User: How does a nanobody grip a surface where tryptophans and aliphatic side chains lie among arginines and loop backbone? The target is a gammaproteobacterial 4'-phosphopantetheinyl transferase.

Target: MADAGRRSTYATARQLWRQGARHFTRTHGLACPDFEQLPAGGAITPADAGFRSSLCHTQTLVLAAFNPGPIGVDAEPVDRQPPWQALALRWFSGPETDWLQAQDQPEDAFLMLWTLKEAWIKATGRGIAGNLQALVFDPEHNGVVLDRPDPAWRVATTTVQGHRLCVVWQGHAMPEWRHEGLIRDAHWHLHRVDSA

Starting nanobody: QVQLVQSGGGLVQAGGSLRLSCAASVRISSILPMGWYRQAPGKQRELVADIFYDGSTEYADSGKGRFTISRDNAKNTVYLQMNRLKPEDTAVYYCHAIDFRGSDPPAWGQGTQVTVSS

Here is the predicted structure of the unmutated complex.
Amino acid sequence: MADAGRRSTYATARQLWRQGARHFTRTHGLACPDFEQLPAGGAITPADAGFRSSLCHTQTLVLAAFNPGPIGVDAEPVDRQPPWQALALRWFSGPETDWLQAQDQPEDAFLMLWTLKEAWIKATGRGIAGNLQALVFDPEHNGVVLDRPDPAWRVATTTVQGHRLCVVWQGHAMPEWRHEGLIRDAHWHLHRVDSA
Amino acid sequence: QVQLVQSGGGLVQAGGSLRLSCAASVRISSILPMGWYRQAPGKQRELVADIFYDGSTEYADSGKGRFTISRDNAKNTVYLQMNRLKPEDTAVYYCHAIDFRGSDPPAWGQGTQVTVSS
């Protein structure tokens, strides 16, 4: 039944995340966390771990990303058809909503904006409520405006195996990834990042 | 299409409390926001509270500090605890949900009357 399938996916995601964290801590000379002490339902890295991570999963994709500094990742199937107009009118900026309405494929454009905003929310440790405009898409520059002024933030998107992915992180090097086989060949598009 | 079944509500004296419930036909962990709007006679329907699938919450100013939205994923149910009720809270309360996975319009519950007497 649906709950049993979901629990199997969560077990796989947790196992994948643990494998990645063990590798990252070993290669970076860090102590590996006691994963049995972590809250259920999420991959919350302990504050004193010396690294950060972000986990996402869909029905067909599980991935985790690791970085010495803050990181957030989100993934959405490209064939998802959310009620984008209701969502954007309620929670996105007016210019973003206007831009979406002008797109040939507004559902796909909405998924890109959603993954950008979710990844930023995760990278900053915030919840969705009240924060869907903490990152605002700038279509003129194919970029983003963040509500925090640190120039070290990086934002990248890709489409791989039928998923739109976004990663937001602080640092020079690309994050390290753990996934079931696909991210290695992803072609990432780096976005211009400005501050509000 | 998401089906929403409401329960709770009724008549209460000012200063009292009520808890509204809204059960969904799909897993609420996949519903982007779920929550309540209310509509008093002769007024437009207004937001009361939302809870997102990550557990974060948003409240309208009129109920902030008095109302608490919560969810129980095992029961596919969202609750609105309303404390220190005022006559101005009298309205029909509608549960709503937006299913992020589907293209359907927002779903609405049948409505529950809340009446706060002075």

Advisor: It has to cover greasy patches while accommodating the polar groups beside them. Every structure and binding verdict here is computed rather than measured. Numbering is sequential along each chain, with no antibody scheme. Each mutant changes the baseline, the best binder so far.

User: Binder S56 in CDR2 lies against target G127 and A129 and hydrogen-bonds to the backbone of I128 and A129. How does S56I affect recognition?

Advisor: Predicted recognition suffers badly, and no reliable pose emerges. Isoleucine lacks the hydroxyl and probably crowds the target loop.

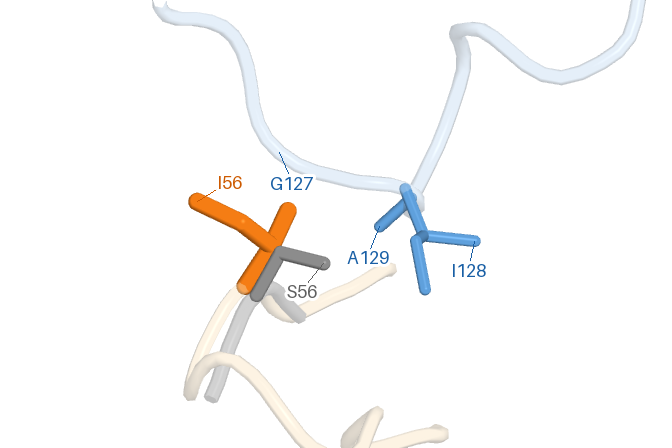
S56I overlaid on the baseline pose, with the old side chain gray, the new one orange, and target G127, I128 and A129 blue. The close-ups each come from a single predicted structure, whose polar contacts are dashed; only those that persist from model to model count as bonds in the text.

User: Binder I98 in CDR3 contacts target P83, L87 and W91. Is binding increased, decreased or unchanged by I98E?

Advisor: Greatly decreased, in the prediction. The binder finds no convincing placement, plausibly because burying a carboxylate in this nonpolar patch is costly.

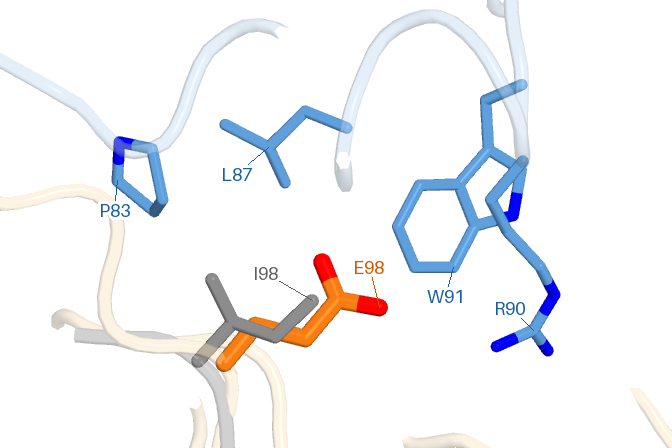
I98E overlaid on the baseline pose, with target P83, L87, R90 and W91.

User: Binder L32 in CDR1 rests on target L87 and W114. How would L32I alter the interaction?

Advisor: Its modelled strength stays about the same, so the baseline stands. I32 keeps target W114 but loses L87, and binder Y53 comes off target W114. Those lost contacts appear dispensable.

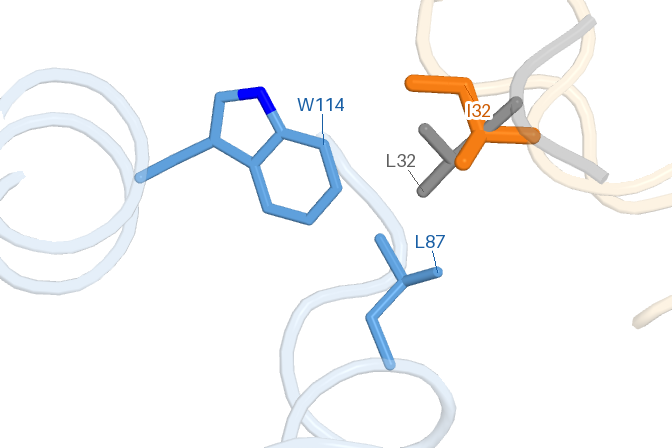
L32I beside target L87 and W114.

User: Binder F52 in CDR2 nestles against target W91, I128 and A129. Does F52L sacrifice strength?

Advisor: Yes, much of the predicted strength goes, and the pose becomes uncertain. Leucine is hydrophobic too, so the ring's size and flat face probably matter.

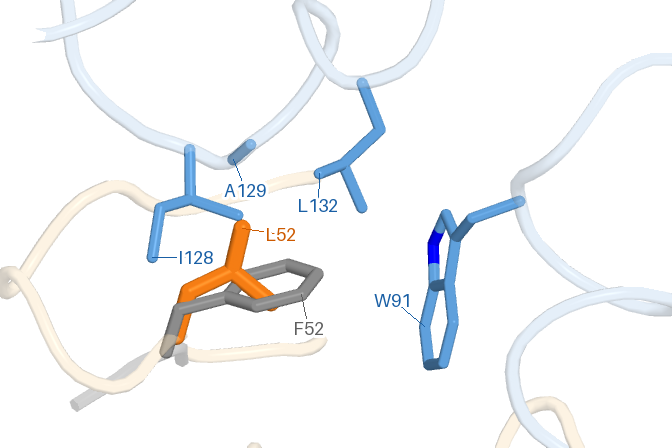
F52L overlaid on the baseline pose, with target W91, I128, A129 and L132.

User: In CDR3, I98 covers target P83, L87 and W91, while binder S103 meets target Q81. Do I98Q and S103G make a weaker binder?

Advisor: Yes, far weaker by prediction, with no dependable pose. Even a neutral polar group may suit the patch poorly, though glycine could also loosen the loop.

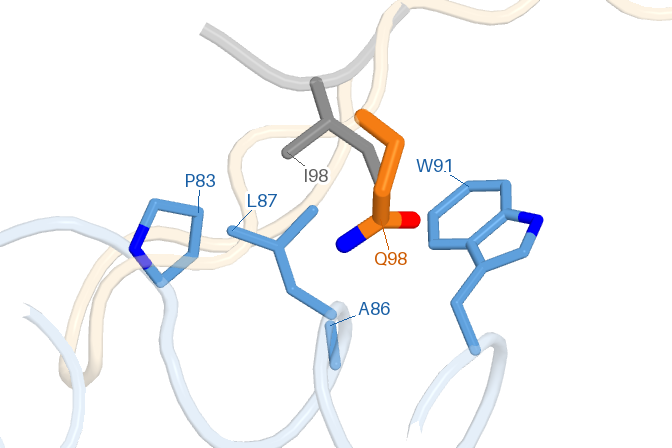
I98Q overlaid on the baseline pose, with target P83, A86, L87 and W91.

User: Binder Y53 in CDR2 hydrogen-bonds to target W114 and E118 and leans on W114 and I128. Binder R101 in CDR3 sits near target R80, another positive charge. Is Y53N with R101K tighter or looser?

Advisor: Neither; computed affinity roughly matches the baseline, which stays. N53 only grazes target I128, and K101 hardly reaches target R80. Either tyrosine contributes little or reduced repulsion offsets its loss.

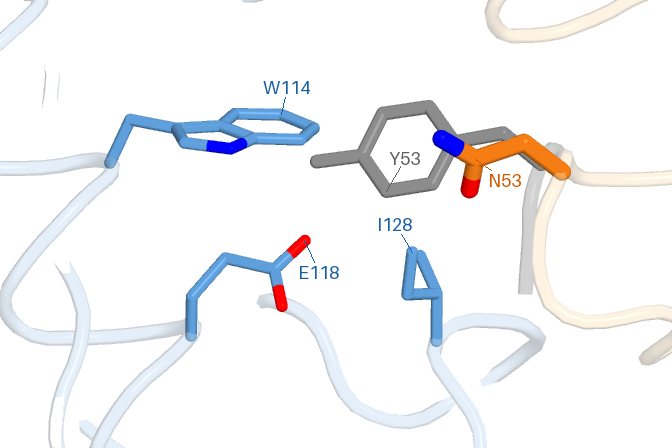
Y53N beside target W114, E118 and I128.

User: Binder S29 in CDR1 has no steady partner, whereas Y53 engages target W114, E118 and I128. What do S29Q and Y53V do to recognition?

Advisor: Predicted recognition suffers. Q29 brushes target R6, and V53 brushes target I128. Binder F100 gains target L111, but binder S56 loses its packing against target A129. Branched valine may disturb CDR2, though either change could be responsible.

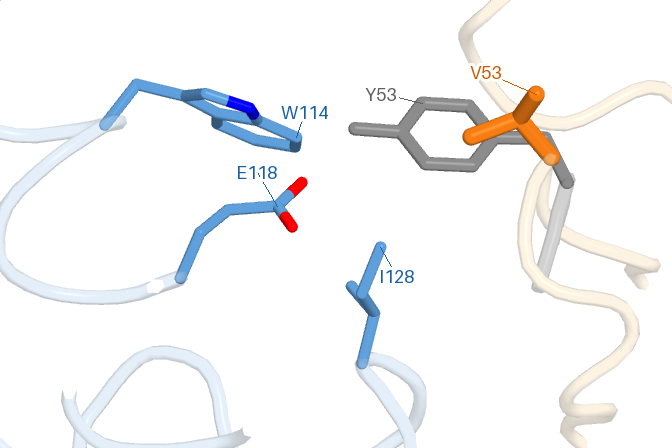
Y53V beside target W114, E118 and I128.

User: Binder D54 in CDR2 touches target I128 and hydrogen-bonds to its backbone, while binder R101 neighbours target R80. How would you classify binding after D54A and R101E?

Advisor: Sharply decreased, as modelled, with no trustworthy pose. Glutamate should suit a nearby arginine, so losing the aspartate is the likelier cause, but this pair cannot settle that.

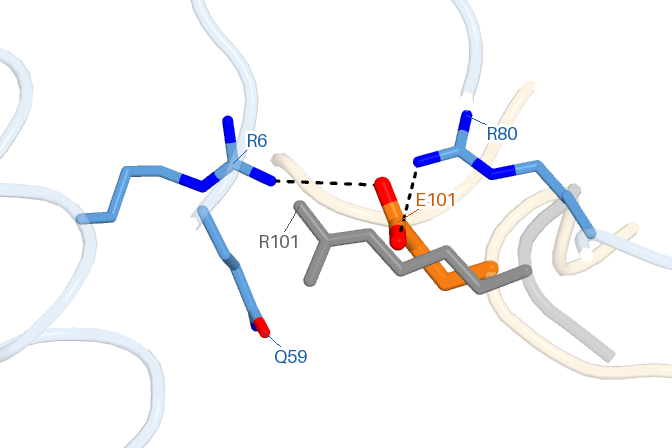
R101E beside target R6, Q59 and R80.

User: Binder D50 in CDR2 forms a salt bridge with target R90, and binder S103 contacts target Q81. How would D50R with S103G affect the interaction?

Advisor: It is expected to weaken it greatly, and no clear pose remains. Turning attraction to R90 into repulsion is a plausible cause, although S103G may contribute.

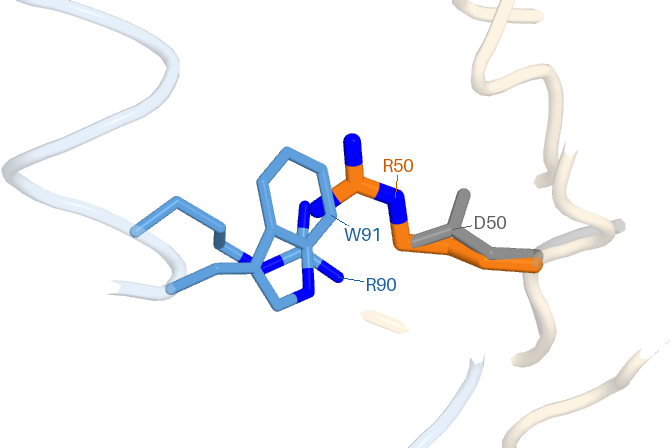
D50R overlaid on the baseline pose, with target R90 and W91.

User: Binder L32 touches target L87 and W114, and binder S103 touches target Q81. Do L32Y and S103M cost strength?

Advisor: Yes, predicted strength falls. M103 still meets target Q81, but Y32 has no stable contact, and binder F100 loses target E76. Tyrosine may be too large for leucine's place, though its effect is not isolated.

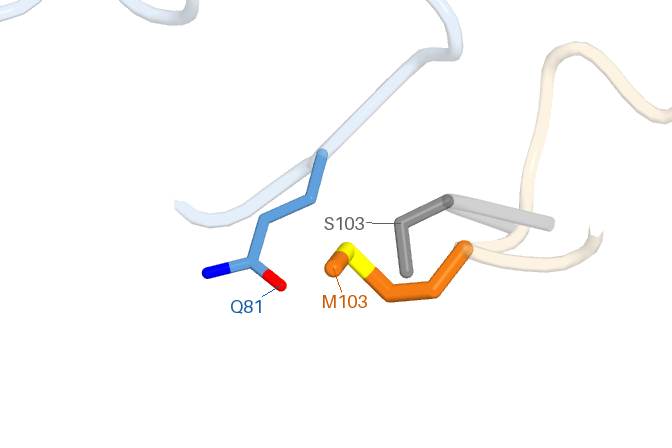
S103M beside target Q81.

User: Binder D54 holds the backbone of target I128. Does D54N alone weaken the binder?

Advisor: Yes, it is predicted to be much weaker, without a settled pose. Asparagine is nearly the same size, which suggests that the charge or stronger hydrogen-bond acceptance of the carboxylate matters.

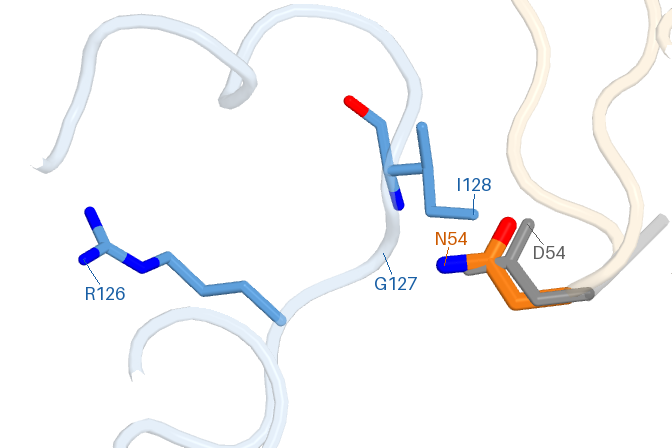
D54N overlaid on the baseline pose, with target R126, G127 and I128.

User: Binder G102 in CDR3 skims target Q81, P82 and P83. Is G102S tighter or looser than the baseline?

Advisor: Tighter, by prediction, and this mutant becomes the baseline. Serine makes the same light contacts, so they do not explain the gain. It may restrain a flexible loop.

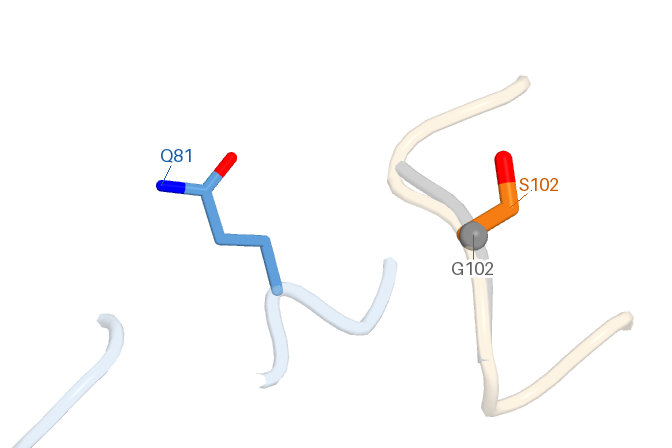
G102S beside target Q81.

User: Binder F52 sits against target W91, I128 and A129, while D99 in CDR3 grazes target P83. How does recognition respond to F52Q with D99R?

Advisor: Modelled recognition suffers severely, leaving no credible pose. Loss of the ring would fit the F52L result, though the charge reversal may also hurt.

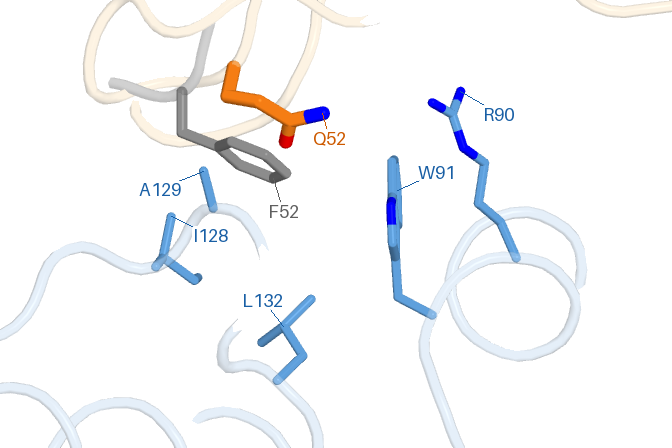
F52Q beside target R90, W91, I128, A129 and L132.

User: Binder Y53 now hydrogen-bonds to target E118 and rests on I128, and binder D99 brushes target P83. Is binding increased, decreased or unchanged by Y53H with D99E?

Advisor: Decreased, in the prediction. H53 only skims target E118 and I128, and E99 still just brushes target P83. Binder R101 is again close to target R80. A lost hydrogen bond and renewed repulsion may both contribute.

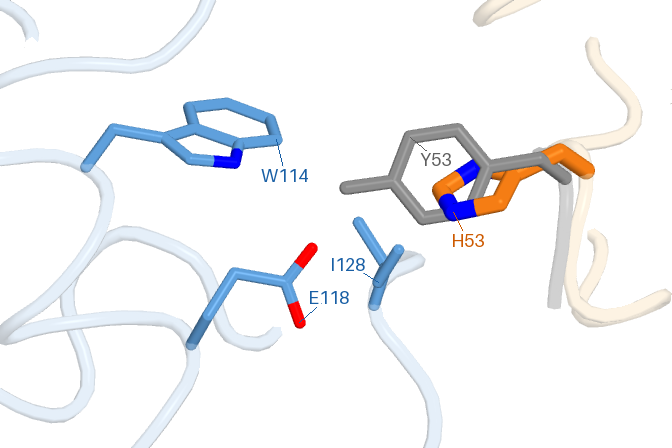
Y53H beside target W114, E118 and I128.

User: Binder P33 in CDR1 lies on target W91, and binder Y53 engages target E118 and I128. What would P33V with Y53D do to the interaction?

Advisor: It is predicted to strengthen it, so both changes join G102S in the baseline. V33 keeps target W91, D53 scarcely reaches target I128, and binder S103 regains packing against target Q81. Valine may fit the tryptophan better, or aspartate may suit the arginine-rich site, but neither change can take the credit alone.

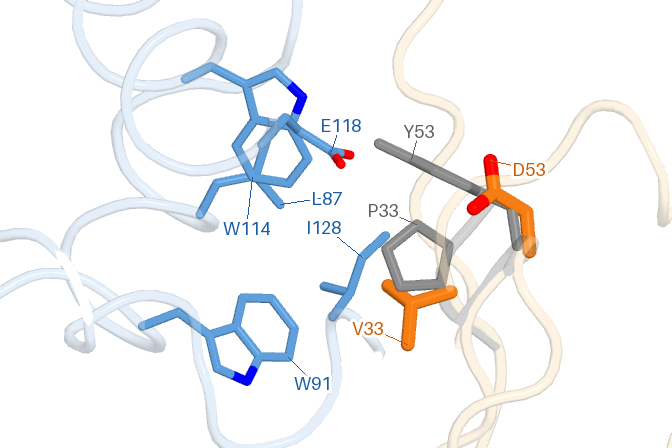
P33V and Y53D with target L87, W91, W114, E118 and I128.

User: Which design comes out best overall?

Advisor: The one carrying P33V, Y53D and G102S: QVQLVQSGGGLVQAGGSLRLSCAASVRISSILVMGWYRQAPGKQRELVADIFDDGSTEYADSGKGRFTISRDNAKNTVYLQMNRLKPEDTAVYYCHAIDFRSSDPPAWGQGTQVTVSS

It is predicted to bind far better than the start, with a confidently modelled interface.

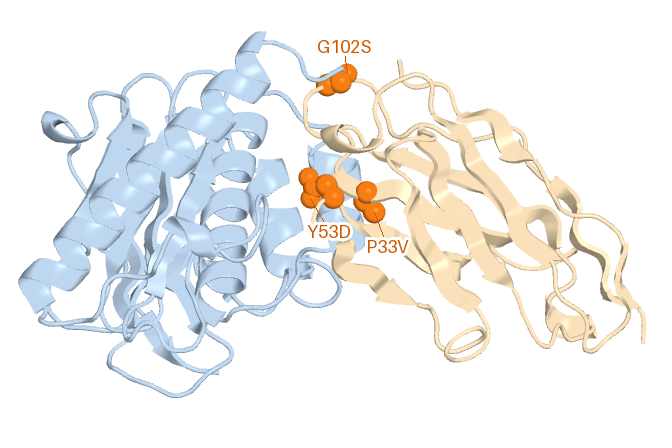
The whole final complex, with the target pale blue, the binder pale orange, and side chains that differ from the start as orange spheres.

User: What does this target want from a binder?

Advisor: The predictions favor a nonpolar core of aromatic F52 and aliphatic L32, V33 and I98, together covering target L87, W91, W114 and I128. Binder F100, never varied, extends that core to target F110 and L111.

Around it, they favor small, hydroxyl-bearing S56 and acidic D54 against the target's I128 and A129 backbone. Binder D50 and E58 form salt bridges with target R90, which also hydrogen-bonds to framework Y37. Serine is preferred to glycine at binder position 102, while 53 can do without its ring in some combinations.

On the binder, they argue against bulk at 56, a neutral amide at 54, removing the ring at 52, and polar residues at 98. With less certainty, since the changes come in pairs, they also disfavor positive charge at 50 and a large aromatic at 32.